Designing a minibinder against AcpT

The target was the 4'-phosphopantetheinyl transferase AcpT from Enterobacteriaceae.

Target sequence: MYRLLRGKVSDYIDAQAAGRALLERAIFPAVLPEITRNPNGKPGFARGYPLWFNISHSGDDIVLLLSDEGEVGCDIEVIRPRKNSQRIVESVFSPGEQAQIAAAEDKLVAFWQIWTRKEAMLKQAGSQIWRIADFDSCLPTPLFLAQLRWSENRIVTLCTPTPFSAQENDFIVK

Starting binder sequence: KEVKKEEYKENGKEVVKMYVEKGDTKINLVAKEQEDGSFFVDTVELIGEDDDSLKISADFYAKDKEELEEMAKYALQ

Folding the sequences together gives this model.
Amino acid sequence: MYRLLRGKVSDYIDAQAAGRALLERAIFPAVLPEITRNPNGKPGFARGYPLWFNISHSGDDIVLLLSDEGEVGCDIEVIRPRKNSQRIVESVFSPGEQAQIAAAEDKLVAFWQIWTRKEAMLKQAGSQIWRIADFDSCLPTPLFLAQLRWSENRIVTLCTPTPFSAQENDFIVK
Amino acid sequence: KEVKKEEYKENGKEVVKMYVEKGDTKINLVAKEQEDGSFFVDTVELIGEDDDSLKISADFYAKDKEELEEMAKYALQ
Repeated sequence: MYRLLRGKVSDYIDAQAAGRALLERAIFPAVLPEITRNPNGKPGFARGYPLWFNISHSGDDIVLLLSDEGEVGCDIEVIRPRKNSQRIVESVFSPGEQAQIAAAEDKLVAFWQIWTRKEAMLKQAGSQIWRIADFDSCLPTPLFLAQLRWSENRIVTLCTPTPFSAQENDFIVK
Repeated sequence: KEVKKEEYKENGKEVVKMYVEKGDTKINLVAKEQEDGSFFVDTVELIGEDDDSLKISADFYAKDKEELEEMAKYALQ
């Protein structure tokens, strides 16, 4: 089972409050159990609780992915103009990923598509964000990645332990 | 191996800004104190050339400022 929610951070005091509200809605009518953290600070439920979740926000957008099938990761980003700093590109992207960006018709979209795949994989693994270079989206993986665009300038990427696909209308608005 | 830190209060809660540098890797992060005394890192900023940077979703917690600093130090190993 997979459940998707979205909201606006501006409807809440901050992003943490928004994420909590989405999580409460996602598990309704169950009472929200204690939120714990893994060694890298990823929030989750206590050992033995049969649900996994991940939350991402960018600007005013916040999304939540919930599952009973194992650890999940998600990432949302606004597709925004940027300089293609060589330092950032070389520190983050593998040679294969760099080649994909260079070959793309829309290099800006390719940048954010690859970035969100890497972040979703990293977050599924419960890793630390500064290890993003260790998550090469060109390499084979037993995990499943789903990627969608919404509002023309948002990319959402989901990383799941079993096959899952999503469309914008699958997100419950909270 | 450089860690620079600025601390201030926002709405009665501590905010910690950290700049972490090791070799060619340069990172800014901002952590905000929560009601339970933990610190929430909402975004991390990778610093590039020519005023370029990449802000990325982090969405993680440290139990206190000491743990936050330790996590940042290990990030650059």

All structures and binding outcomes described here were computed, and none was measured.

The first design made the binder replacements V44→A, L54→F, D59→E and A75→F. Relative to the starting binder, which served as the reference, they were predicted to disfavor complex formation. L54, on strand 5, had nestled among target I88, F111, W112 and W115, whereas phenylalanine missed both tryptophans. On strand 4, A44 no longer reached target I129. E59 and F75 kept their predecessors' partners, so poorer hydrophobic packing was the likeliest cost.

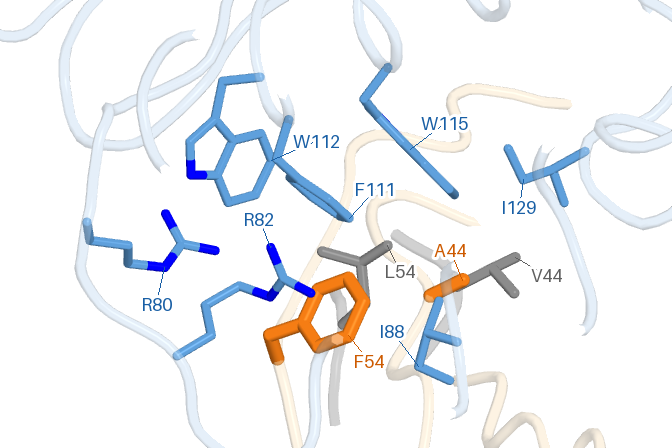
L54→F and V44→A near target I88, F111, W112, W115 and I129, with old side chains gray, new ones orange and target residues blue. Throughout, dashed lines are the polar contacts of just the one model drawn; the discussion ignores those that don't recur across predictions.

For the next design, E49→N, S57→K, Y61→W and A75→M hindered predicted binding. N49 lost a backbone hydrogen bond to target S85. Y61, on strand 6, had hydrogen-bonded to target Q16 and paired its backbone with target G41, and tryptophan did neither. K57 reached target E77 and E119, and M75 reached target I129, but these gains apparently did not compensate.

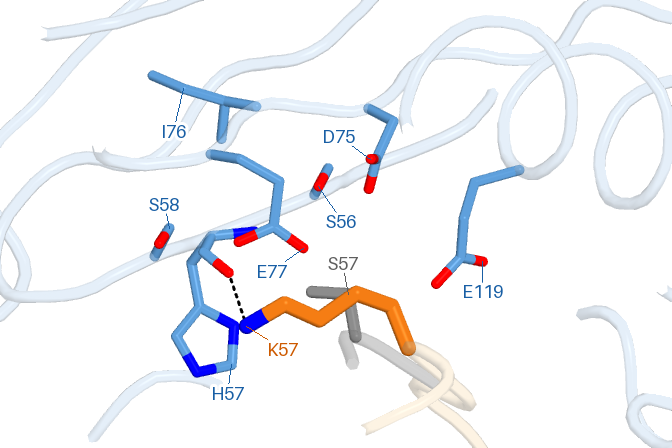
S57→K with target H57, E77 and E119.

When L46→W, D52→E, L54→T and S57→R were applied, predicted binding went down sharply. No reliable bound arrangement emerged, so there were no new contacts to inspect. Putting small, polar threonine where L54 had met the target's hydrophobic cluster was a plausible cause, though any of the four could have contributed.

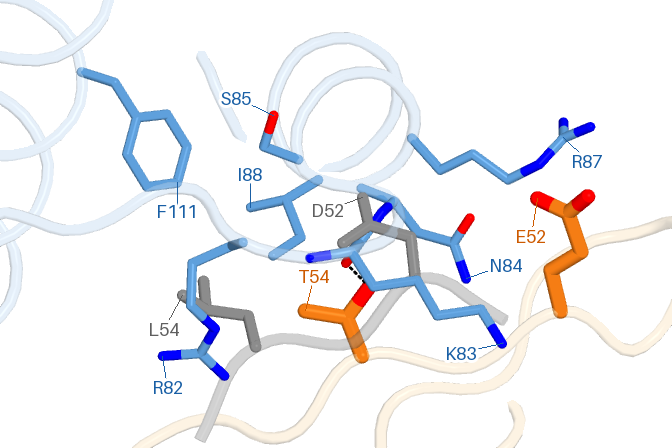
L54→T and D52→E with target R82, K83, I88 and F111.

S53→A, L54→I, S57→E and Y61→S together registered as a possible no-op for modelled affinity. Isoleucine, similar to leucine in size and character, kept all of its hydrophobic partners. S61 lost the links to target Q16 and G41, while E57 formed a salt bridge with target K123 but sat near the like-charged target D75. Gains and losses may have cancelled, and the reference stayed.

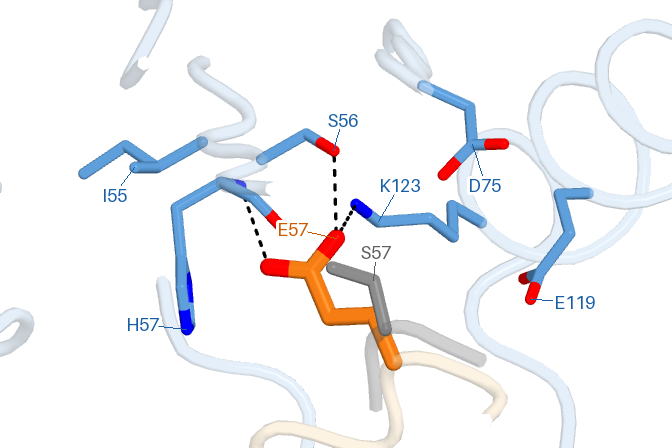
S57→E with target S56, H57, D75 and K123.

I47→T, E49→N, F60→W and Y61→K were predicted to be a probable impairment. W60 added a hydrogen bond to the backbone of target N40. However, K61 gave up tyrosine's hydrogen bonds and put a positive charge beside target R37, while N49 lost its hold on target S85 and R87. Repulsion may have compounded the lost contacts.

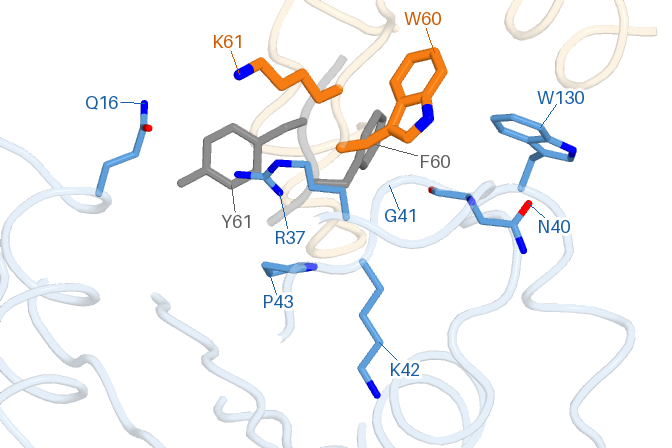
F60→W and Y61→K with target Q16, R37, N40 and G41.

The variant carrying E49→Q, Y61→N, M71→L and A75→W was expected to bind more weakly than the reference. N61 had only a backbone hydrogen bond to target R37 in place of tyrosine's broad contact, and L71, on the helix, lost target N40. W75 spread across target N40, I129 and W130, yet this extra contact did not rescue the design.

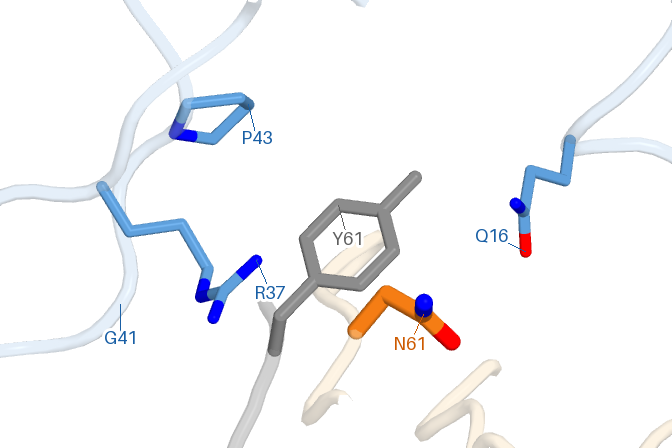
Y61→N with target Q16, R37, G41 and P43.

Relative to the reference, K13→L, F40→Y, G48→F and S53→P seemed to favor complex formation in the model. On strand 4, Y40 settled against target A15 and Q16, and F48 covered target R87, I88 and S91, which glycine had at most grazed. Binder D24 also gained a salt bridge with target R87. L13 and P53 offered little direct contact, although proline may have stiffened its loop. No single replacement could be credited, and all four passed into the new reference.

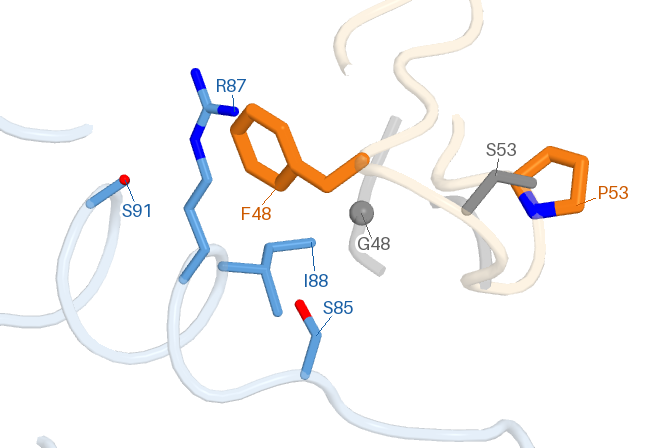
G48→F and S53→P with target R87, I88 and S91.

For this binder, N28→A and F60→M hindered predicted binding. Position 28 made no lasting target contact either way, and methionine lay against target G41 and I129 just as phenylalanine had. Binder L54 lost target F111, but the contacts at the replaced positions did not explain the result.

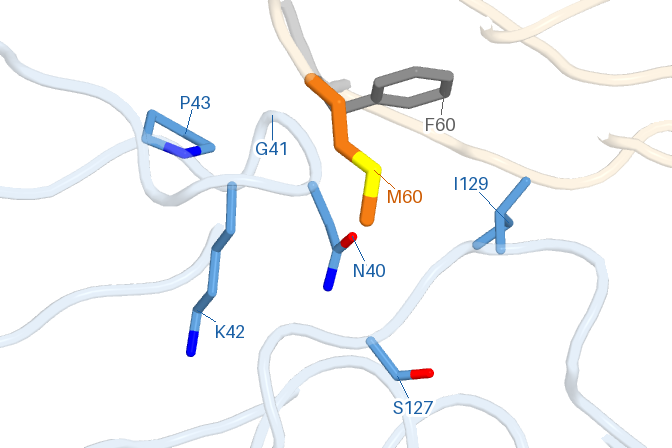
F60→M with target G41 and I129.

With Y40→H and D52→Q applied, predicted binding fell steeply. Histidine kept target Q16 but lost A15. In its loop, D52 had rested against target R82 and K83 and hydrogen-bonded to the latter's backbone, whereas glutamine kept only a backbone bond to target R82. A short, acidic side chain probably suited this basic stretch better.

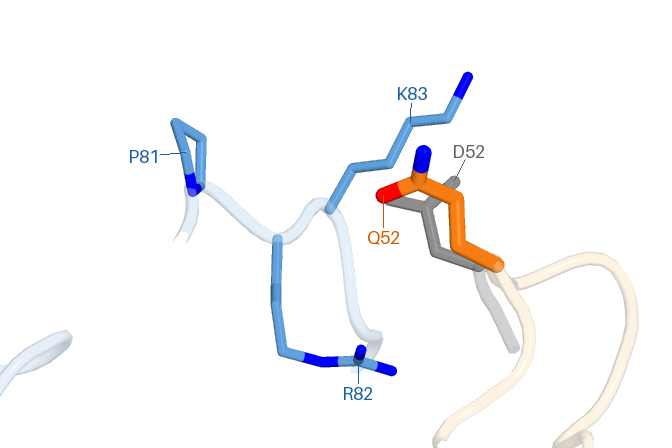
D52→Q with target P81, R82 and K83.

Y40→H paired with Y61→F signalled a possible loss of modelled affinity. H40 hydrogen-bonded to target Q16 but no longer lay across A15, while F61 preserved the contacts with target G41 and P43. Both designs containing H40 had fallen behind, which hinted at a preference for the larger ring, though neither tested it alone.

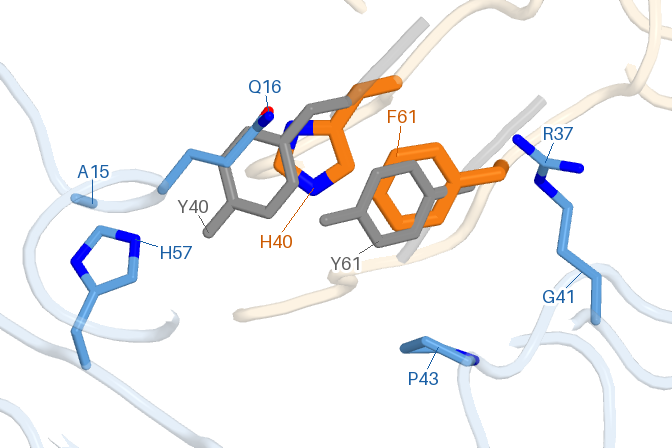
Y61→F and Y40→H with target A15, Q16, G41 and P43.

D59→Y and Y61→R were a probable impairment to predicted binding. D59, on strand 6, had hydrogen-bonded to both the side chain and backbone of target H57. The binder now shifted, with bulky Y59 lying against target N40, G41, K42 and K123, and R61 only brushing the surface. Removing two anchors at once may have let the strand slide.

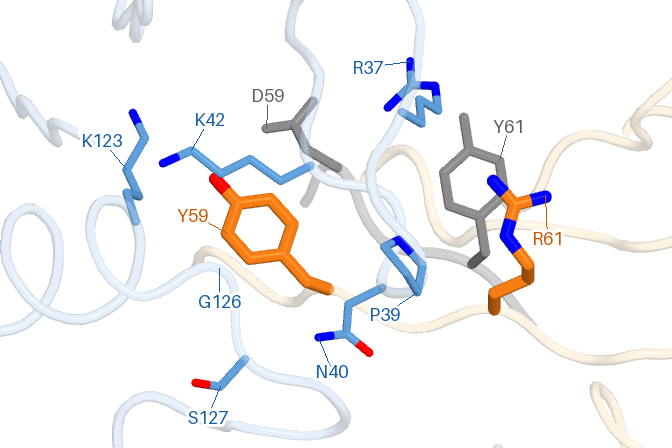
D59→Y and Y61→R near target R37, N40, K42 and K123, with the old binder superimposed on the new pose.

The T43→I and A62→I variant was predicted to bind more tightly than the reference. Neither isoleucine made steady contact with the target, so any benefit was presumably indirect. Isoleucine favors strands and may have steadied strands 4 and 6. Nearby, binder D36 gained a salt bridge and binder S38 a hydrogen bond, both with target R37. This design became the reference.

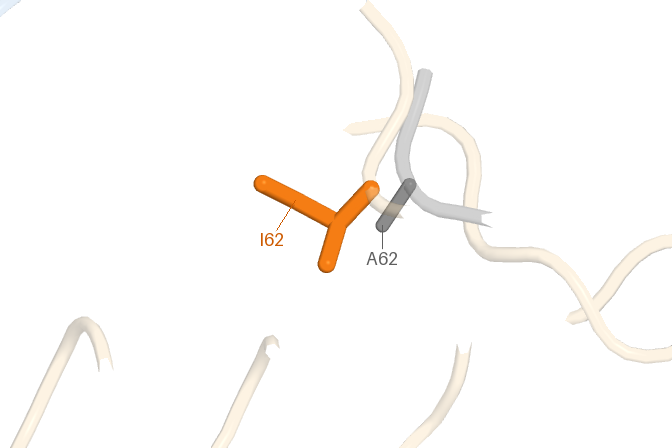
A62→I, with no target residue close enough to be drawn.

Relative to that reference, K32→H, E49→Q, K55→R and D59→E seemed to strongly disfavor the modelled complex. K55, on strand 5, had formed salt bridges with target D75 and E77 and hydrogen bonds with target S56 and the backbones of H57 and I76. Arginine kept the charge but lost this network, suggesting that the site also selected for shape. H32 dropped a salt bridge with target D14, another possible cost.

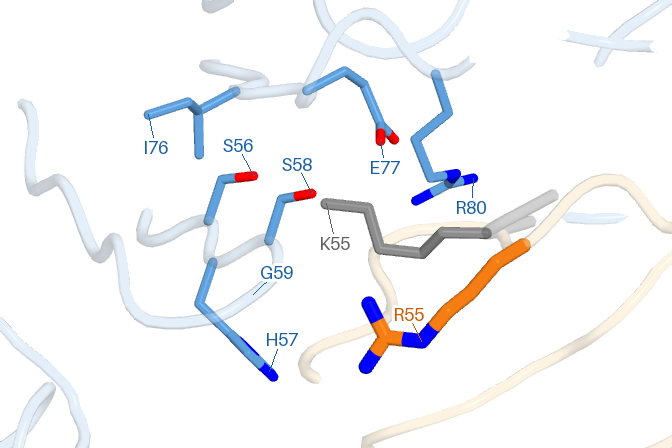
K55→R with target S56, H57, I76 and E77.

For the same binder, K55→L and Y61→F greatly hindered predicted binding. Leucine, unable to form salt bridges or side-chain hydrogen bonds, merely leaned on target S58. F61 lost the hydrogen bond to target Q16 but kept its other contacts. Because F61 had earlier accompanied a milder decline, losing the lysine was probably the larger cost.

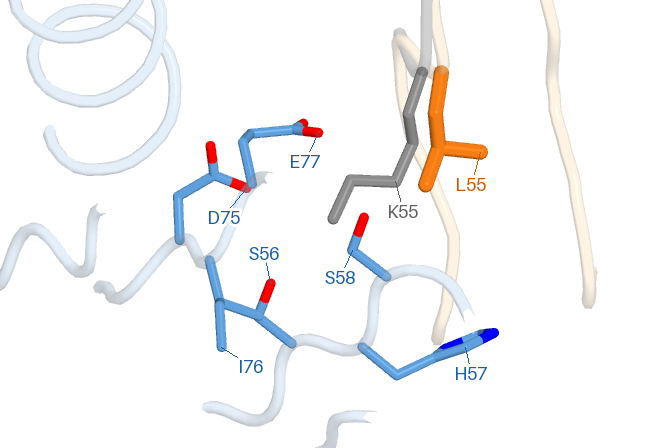
K55→L with target S56, S58, D75 and E77.

When S38→E and F48→Q were applied, predicted binding went up. On strand 4, E38 turned a hydrogen bond with target R37 into a salt bridge with added packing, while binder D36 lost its own bridge there. Q48 still lay against target R87, so that contact needed no aromatic ring, and binder E49 gained a salt bridge with the same arginine. Better charge pairing may have explained the gain, and both replacements entered the reference.

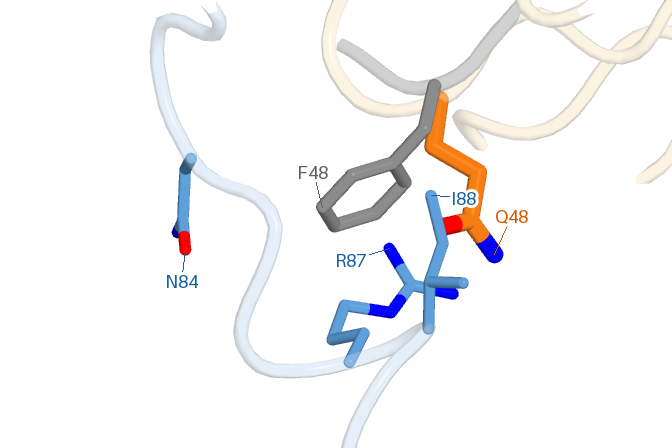
F48→Q with target N84, R87 and I88.

V44→A, E49→D, D50→E and I56→Y pointed to a large possible loss of modelled affinity. V44 and I56 had both packed against target I129 and W130. Alanine scarcely reached that patch, tyrosine lay against target W115 and E119 instead, and the binder shifted. The shorter D49 also lost the salt bridge with target R87. Disrupted packing and charge pairing could both have mattered.

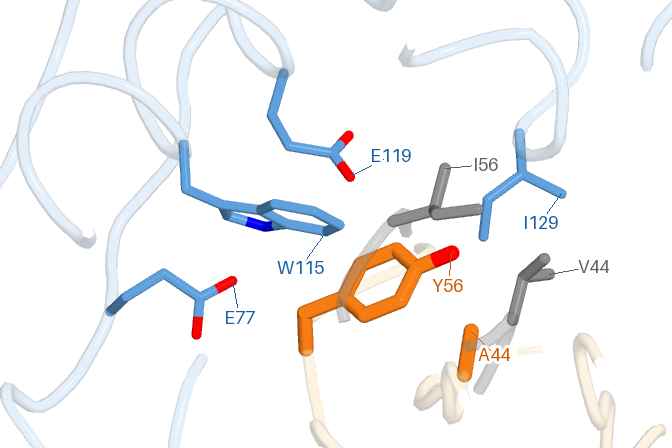
I56→Y and V44→A near target W115, E119 and I129, with the old binder superimposed on the new pose.

I27→A, D50→E, I62→E and A75→K were predicted to be a severe impairment. A27, on strand 3, no longer reached target W130, and binder V44 lost it too. K75 still touched that tryptophan but brought a charge to a hydrophobic patch. E50 and E62 had little or no target contact, though E62 may have undone any support isoleucine gave its strand.

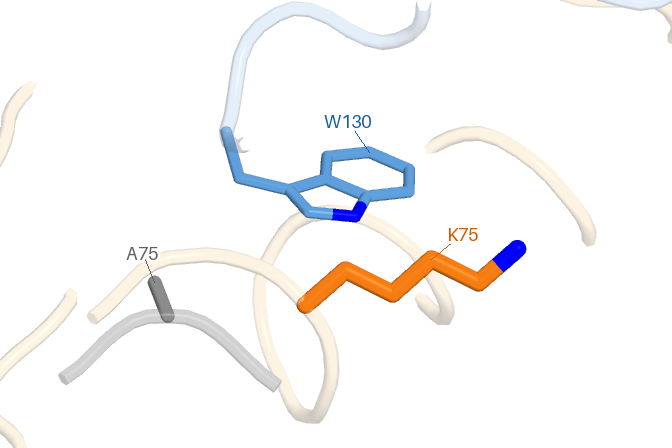
A75→K with target W130, with the old binder superimposed on the new pose.

The best design overall carried K13→L, S38→E, F40→Y, T43→I, G48→Q, S53→P and A62→I. It was predicted to bind far better than the starting binder, with a confidently modelled interface.

Its sequence was: KEVKKEEYKENGLEVVKMYVEKGDTKINLVAKEQEDGEFYVDIVELIQEDDDPLKISADFYIKDKEELEEMAKYALQ

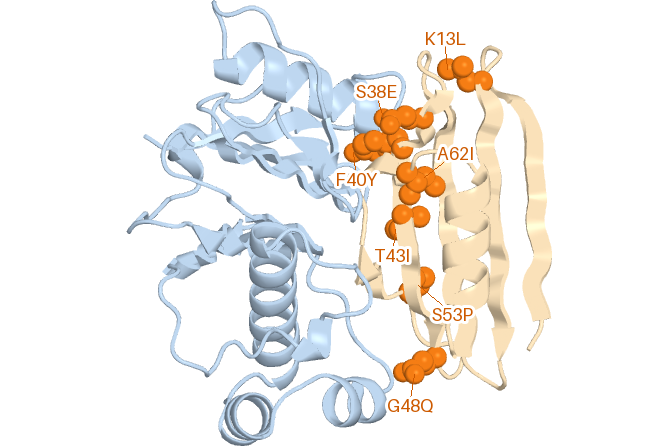
The whole final complex, with the target pale blue, the binder pale orange and side chains that differ from the start as orange spheres.

Since replacements always came in groups, the preferences at individual positions remained inferences. The predictions favored an interface centered on binder strands 5 and 6, with leucine or isoleucine at 54 against target I88, F111, W112 and W115, lysine at 55 beside target D75 and E77, and aspartate at 59 on target H57. Binder I27, V44 and I56 supplied branched hydrophobic side chains for the target's I129 and W130 patch, flanked by F60 and a small A75. Tyrosine suited binder positions 40 and 61 near target Q16, although one design lost Y61 without a net cost.

Around that core, the predictions favored acidic binder residues facing the target's basic ones: E38 at target R37, D24 and E49 at target R87, and D51 and D52 at target R82 and K83. Isoleucines at binder 43 and 62 may have helped from outside the interface. They disfavored designs that replaced K55, even with arginine, trimmed I27 or V44 to alanine, put an aromatic ring at 54, 56 or 59, or placed a positive side chain at 61.